Engineer: The target is pyruvate kinase from an unclassified Clostridium, possibly just one domain: MNNEIKEYTIDRFEGDFAVCEDRDTGEMVDFKRDDLPQNAREGSILKYSNGKFEIDSKQEQEVSERIKQKMDNLWNN

The starting nanobody, numbered sequentially along the chain: EVQLQASGGGLVQAGGSLRLSCAASGRTDDIKAMAWFRQAPGKEREFVTAILLSVDIPSYTDSVKGRFTISRDNAKNTVYLEMNSLKPEDTAVYYCATQVKKTKISLYREEGYDYWGQGTQVTVSS

A model of the two together, with the target as the first chain:
Amino acid sequence: MNNEIKEYTIDRFEGDFAVCEDRDTGEMVDFKRDDLPQNAREGSILKYSNGKFEIDSKQEQEVSERIKQKMDNLWNN
Amino acid sequence: EVQLQASGGGLVQAGGSLRLSCAASGRTDDIKAMAWFRQAPGKEREFVTAILLSVDIPSYTDSVKGRFTISRDNAKNTVYLEMNSLKPEDTAVYYCATQVKKTKISLYREEGYDYWGQGTQVTVSS
């Protein structure tokens, strides 16, 4: 059994919920905003460990920039 | 198809504890989330808690946080609801429900749940 930490990207907020994408499977899941860190924003990368969500701010910035560039170049053709 | 059997309800004094069980049978390989909802007399059915099965991430409605704990059997197909510090306002029929394979998992809305159990009555006396 491994101890993999699951990561989600916040796609958007809808009222009291964050619509998040599982970074491995692409499945969308709603989580309550109140359960997320106060600094969570659209594009934030969330990790769940030790019973709570945390923001990975350093990796978030790098990965978000790469994903945006890749999506703009690859999927918009 | 998935069949759900909820059990463990009963009568308990305020401050007491109960443990509910929800056993799933049938095509259980596709279950993505399992949840508990409750319906008090004269009220709409409301979300209580859910667990996202792939990662065991629980979610709770605010009124039960710190008092209720959702968990599952490692053999899979059964979830539990440990209810502590029960209050008269927790009195309701408790329903378990499942979401099966989907591209979007809506944990909090009853419309996202595909299969439902019959319910088990929980009564908390003052």
């Amino acid at each position: 059994m491994n101890n993999e930490i699951k990561e989600y990207t916040i796609d958007r907020f809808e009222g009291d919920f964050a619509v998040c994408e599982d970074r491995d499977t692409g499945e969308m899941v709603d989580f309550k905003r109140d359960d997320l860190p106060q600094n969570a924003r659209e594009g934030s990368i969330l990790k769940y460990s030790n019973g709570k969500f945390e923001i990975d701010s350093k990796q978030e910035q790098e990965v978000s920039e790469r994903i945006k560039q890749k999506m703009d170049n690859l999927w918009n053709n | 198809e998935v069949q759900l059997q909820a059990s463990g309800g009963g009568l308990v004094q305020a401050g007491g504890s109960l443990r509910l069980s929800c056993a799933a049978s049938g095509r259980t390989d596709d279950i993505k989330a399992m949840a508990w909802f409750r319906q008090a007399p004269g009220k709409e059915r409301e979300f209580v808690t859910a667990i996202l099965l792939s990662v065991d991430i629980p979610s709770y409605t605010d009124s039960v946080k710190g008092r209720f704990t959702i968990s599952r059997d490692n053999a899979k197909n059964t979830v539990y609801l440990e209810m502590n510090s029960l209050k008269p306002e927790d009195t309701a029929v408790y329903y378990c429900a499942t979401q099966v394979k989907k591209t979007k998992i809506s944990l909090y809305r009853e419309e996202g749940y595909d299969y439902w159990g019959q319910g088990t009555q929980v009564t908390v006396s003052s």

Analyst: All structures and binding effects here are computed predictions, not laboratory measurements.

Engineer: Does glycine in place of the binder's Pro58, in CDR2, disrupt association?

Analyst: Yes, association is predicted to suffer. Proline only grazes target Tyr48, and the glycine candidate has no reliable pose. Proline may matter by stiffening the backbone.

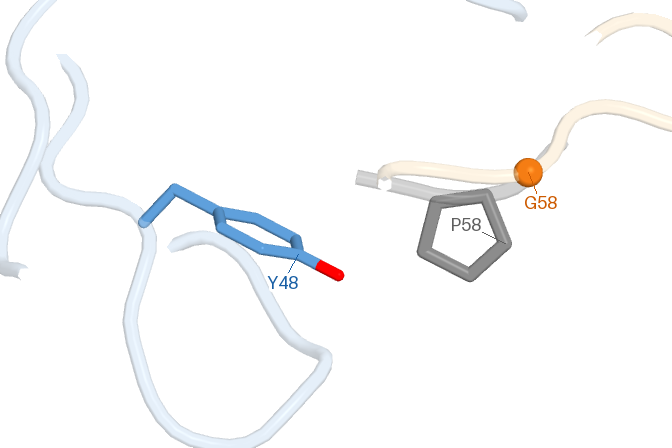
Glycine replacing Pro58 near target Tyr48, with old side chains gray, new ones orange and target residues blue. These views use one predicted model apiece and draw its polar contacts as dashes; the text goes by what most predictions agree on, which may be fewer bonds.

Engineer: Is binding preserved, improved or reduced with valine in place of Ile57 in CDR2, plus phenylalanine for Ile105 and glutamate for Tyr108 in CDR3?

Analyst: Reduced, the prediction says, with no dependable pose. Ile57 sits against the target's aromatic Tyr8, Phe31, Tyr48 and Phe53; Ile105 against target Val29; Tyr108 against target Phe17, Asp30 and Lys32. Any of these fits could be upset.

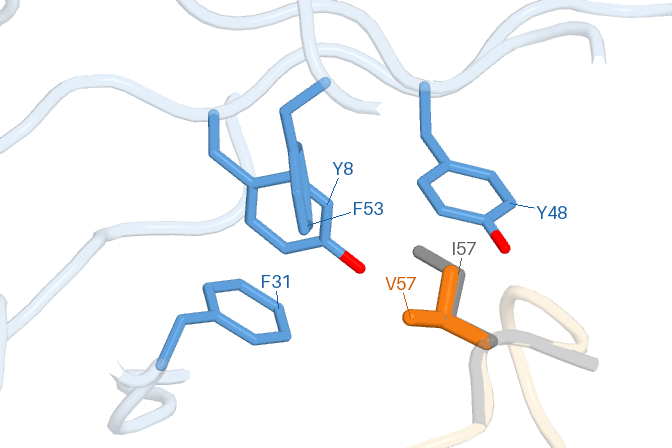
Valine replacing Ile57, overlaid on the earlier pose with target Tyr8, Phe31, Tyr48 and Phe53.

Engineer: Which way, if any, does tyrosine in place of CDR3's Lys102 move binding?

Analyst: Sharply downward in the prediction, leaving no credible pose. Lysine only brushes target Glu27, so the contacts don't explain so large a drop.

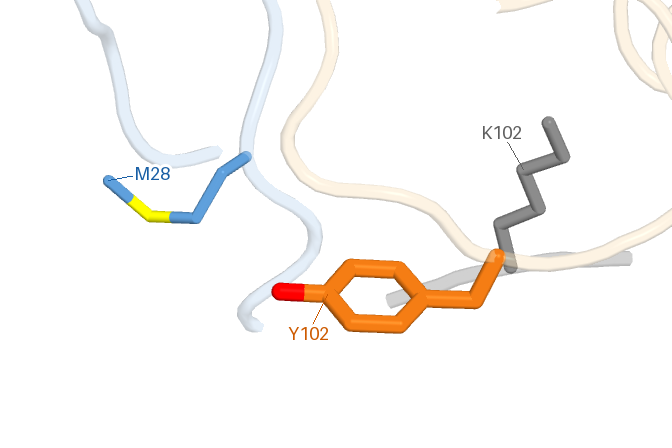
Tyrosine replacing Lys102, overlaid on the earlier pose near target Met28.

Engineer: With phenylalanine in place of CDR2's Leu52, should we expect improvement?

Analyst: No, expect a decline. Leucine nestles against target Val29 and Phe31. The candidate's pose is uncertain, but a rigid ring may be too bulky there.

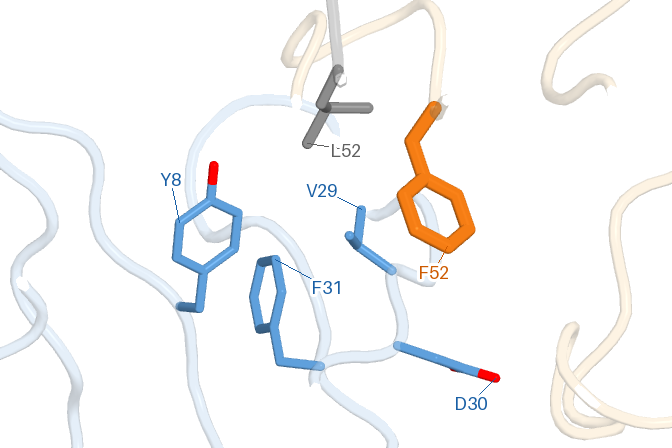
Phenylalanine replacing Leu52, with target Tyr8, Val29, Asp30 and Phe31.

Engineer: How does affinity change with arginine in place of Lys104, tyrosine for Ile105 and asparagine for Tyr108, all in CDR3?

Analyst: Predicted affinity falls steeply, and no convincing pose emerges. Lys104 rests on target Met28, near the like-charged target Arg12, and arginine keeps that charge. The other replacements alter two packing residues, so the cause can't be isolated.

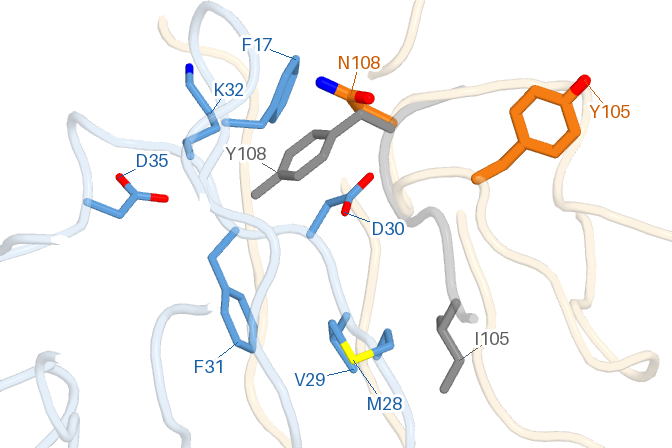
Asparagine replacing Tyr108 and tyrosine replacing Ile105, overlaid on the earlier pose with target Phe17, Met28 through Lys32, and Asp35.

Engineer: Does isoleucine in place of CDR3's Thr103 disrupt association?

Analyst: No, predicted association is essentially unaffected. Both residues hydrogen-bond to target Met28 backbone to backbone, which probably explains the tolerance. The starting design remains the running best.

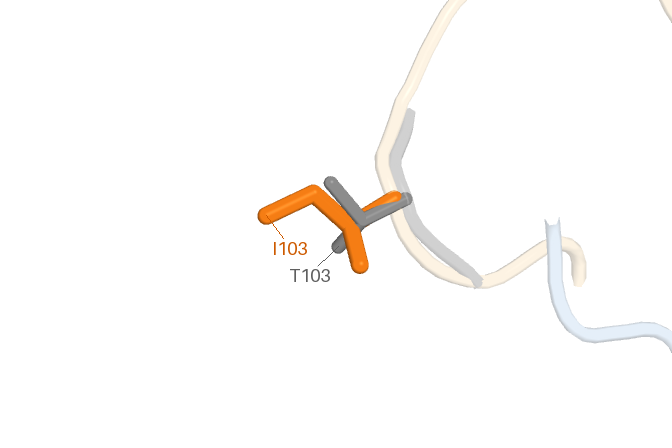
Isoleucine replacing Thr103, with no target residue close enough to draw.

Engineer: Is binding preserved, improved or reduced with isoleucine in place of CDR3's Gln99?

Analyst: Improved, as modelled, making this the running best. Neither residue touches the target consistently, so direct contacts don't explain it. An unfavorable approach of binder Lys65 to target Lys32 disappears, but it also does in the previous candidate, without benefit.

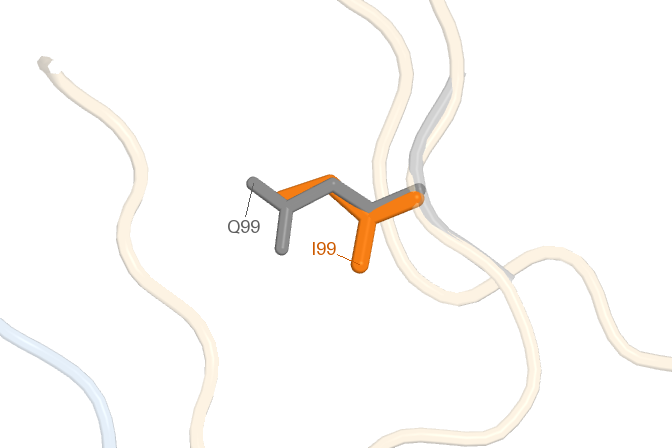
Isoleucine replacing Gln99, with no target residue close enough to draw.

Engineer: Where does glycine in place of CDR3's Ile105 move binding?

Analyst: Far downward, by prediction, with no trustworthy pose. In the running best, Ile105 pairs its backbone with target Met28 and Asp30 while its side chain covers target Val29. Branched residues favor such strand pairing; glycine probably loosens it and offers no packing.

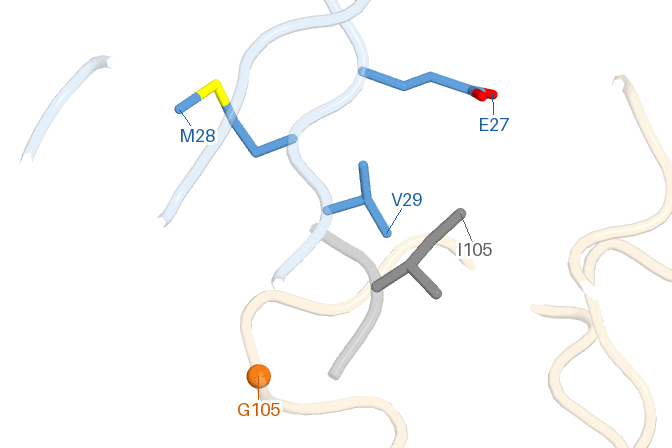
Glycine replacing Ile105, overlaid on the earlier pose with target Glu27, Met28 and Val29.

Engineer: Should we expect improvement from leucine in place of the binder's Lys32 in CDR1, valine for Leu52 and tyrosine for Ile105?

Analyst: No, expect a large decline, with the pose unresolved. Binder Lys32's salt bridge to target Glu27 becomes impossible, and two residues contacting target Val29 change shape. No one replacement can be blamed, though every candidate altering Ile105 so far fares worse.

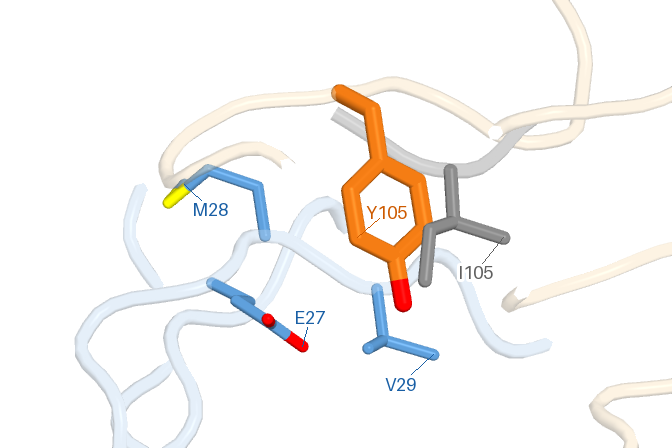
Tyrosine replacing Ile105, with target Glu27, Met28 and Val29.

Engineer: How does affinity change with alanine in place of binder Lys32, lysine for Thr103 and tyrosine for Lys104?

Analyst: It is predicted to rise, and all three join the running best. Alanine gives up the salt bridge to target Glu27. Lys103 keeps the backbone pairing with target Met28 and adds a hydrogen bond to target Gly26's backbone. Tyr104 still lies against Met28, without a positive charge beside target Arg12. The new bond and relieved repulsion may both help, but their shares are unknown.

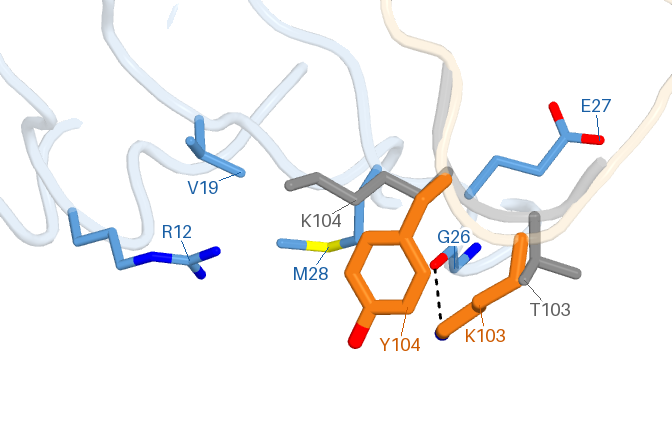
Lysine replacing Thr103 and tyrosine replacing Lys104, with target Arg12, Val19, Gly26, Glu27 and Met28.

Engineer: Does asparagine in place of CDR2's Asp56, with arginine for both Lys102 and Tyr104, disrupt association?

Analyst: Yes, modelled association weakens. Arg104 forms salt bridges with target Glu14 and Asp30 and packs against target Val19 and Met28, but restores positive charge near target Arg12. Binder Lys103 and Leu107 lose hydrogen bonds to target Gly26 and Asp30, respectively, while Tyr108 gains one to target Lys32's backbone. Asn56 loses a faint contact with target Tyr48, and Arg102 still skims target Glu27. Together, the losses apparently outweigh the gains.

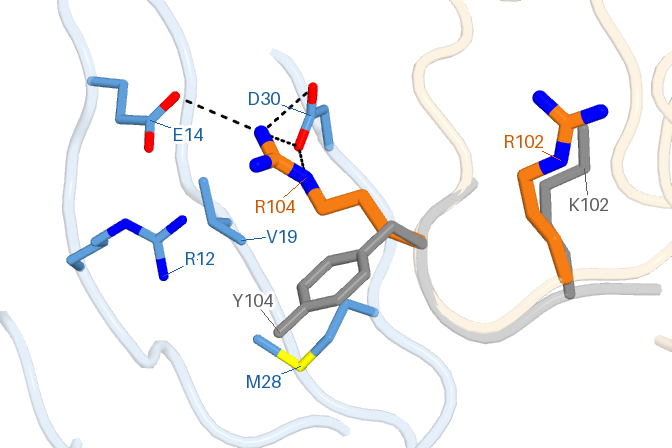
Arginine replacing Tyr104 and Lys102, with target Arg12, Glu14, Val19, Met28 and Asp30.

Engineer: Is binding preserved, improved or reduced with aspartate in place of CDR3's Tyr108?

Analyst: Greatly reduced in the prediction, with no settled pose. The tyrosine spreads across target Phe17, Asp30, Phe31 and Lys32. Aspartate, like the earlier glutamate and asparagine, lacks a ring, so lost packing is a plausible cause.

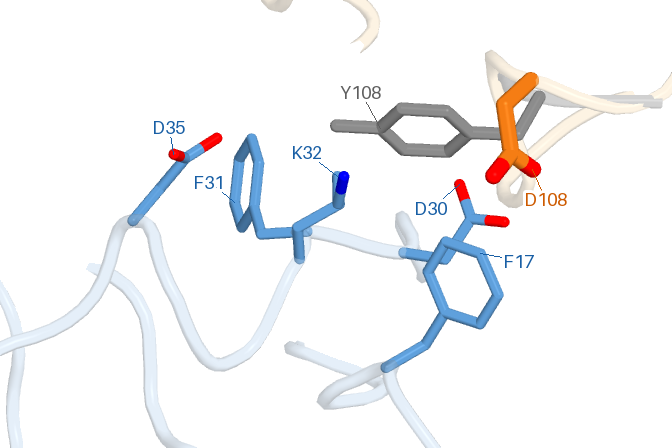
Aspartate replacing Tyr108, overlaid on the earlier pose with target Phe17, Asp30, Phe31, Lys32 and Asp35.

Engineer: Which way does alanine in place of CDR3's Ser106 move binding?

Analyst: Predicted binding stays about level. Both small residues make only glancing contact with target Asp30, suggesting the hydroxyl adds little. Binder Tyr104 gains packing with target Val29, while binder Pro58 loses it with target Tyr48. The running best keeps serine.

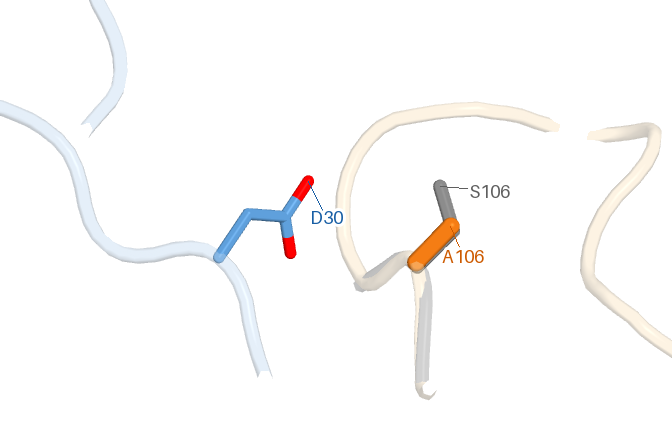
Alanine replacing Ser106 near target Asp30.

Engineer: Should we expect improvement from arginine in place of Lys102 alone?

Analyst: No, expect no meaningful change, so lysine stays. Both are long, positive and only just reach target Glu27, though binder Pro58 again loses its packing. The decline of the earlier candidate containing Arg102 thus more likely stems from its other replacements.

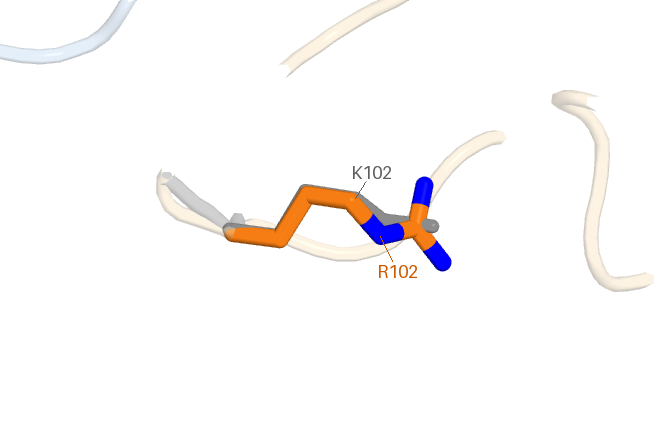
Arginine replacing Lys102, with no target residue close enough to draw.

Engineer: How does affinity change with alanine in place of both Asp56 and Tyr104, and aspartate for Tyr108?

Analyst: Computed affinity drops heavily. Ala56 loses touch with target Tyr48, Ala104 scarcely reaches target Met28, and Asp108 retains only target Phe17. New contacts from binder Tyr60, Ile105 and Ser106 accompany losses at Pro58, Lys103 and Leu107. Asp108 alone causes a large predicted decline, so it may account for much of this.

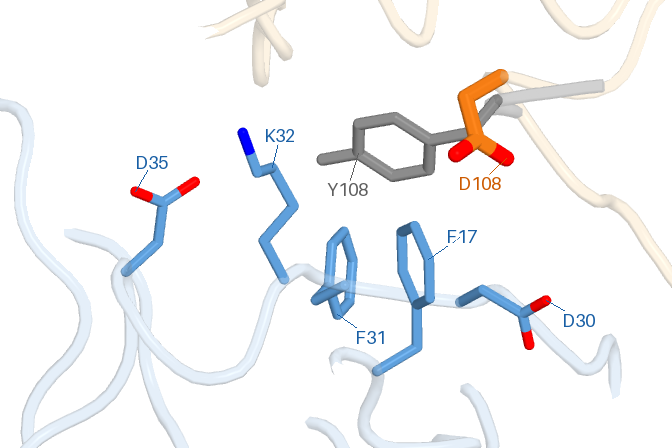
Aspartate replacing Tyr108, with target Phe17, Asp30, Phe31, Lys32 and Asp35.

Engineer: Does tyrosine in place of CDR3's Ser106 disrupt association?

Analyst: No, association is predicted to strengthen, giving a new running best. Tyrosine lies against target Asp30, which serine hardly reaches. Since alanine changes little, the ring's added surface probably supplies the gain.

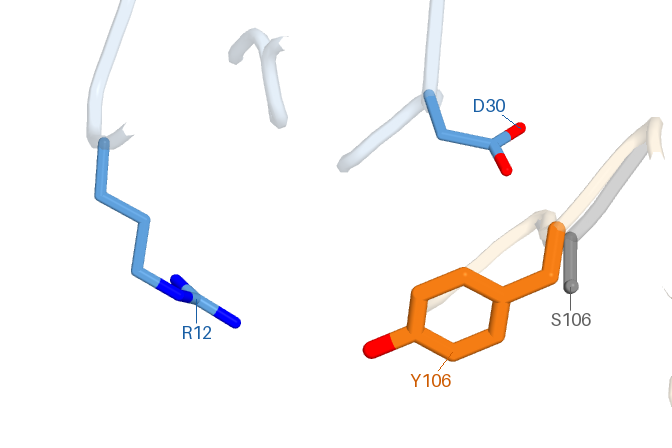
Tyrosine replacing Ser106, with target Arg12 and Asp30.

Engineer: Which design is best overall?

Analyst: That candidate, carrying Ala32, Ile99, Lys103, Tyr104 and Tyr106. It is predicted to bind far better than the start, with moderate confidence in its interface: EVQLQASGGGLVQAGGSLRLSCAASGRTDDIAAMAWFRQAPGKEREFVTAILLSVDIPSYTDSVKGRFTISRDNAKNTVYLEMNSLKPEDTAVYYCATIVKKKYIYLYREEGYDYWGQGTQVTVSS

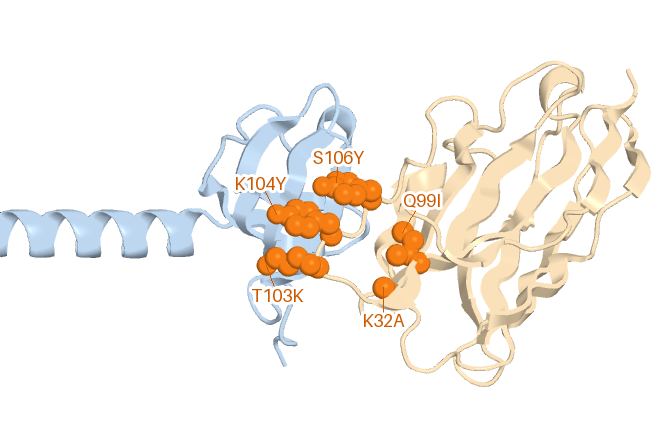
The final complex, with the target pale blue, the binder pale orange and changed side chains as orange spheres.

Engineer: What does this target want from a binder?

Analyst: The predictions favor a CDR3 paired along the target's Met28 to Asp30 strand, through the backbones of binder residues 103, 105 and 107. They favor aliphatic Leu52, Ile105 and Leu107 around target Val29, and Ile57 against the aromatic cluster around target Tyr48. Tyrosines suit binder positions 104, 106 and 108, covering target Met28, Asp30 and Phe17. Binder Asp62, Lys65 and Arg109 add salt bridges to target Lys32, Asp35 and Glu14, respectively, although their value is untested. Isoleucine is favored at 99, for unclear reasons, and a long positive side chain suits 102.

The predictions argue against glycine at binder positions 58 or 105, phenylalanine at 52, tyrosine at 102 and losing the ring at 108. Less certainly, they disfavor positive charge at 104, beside target Arg12.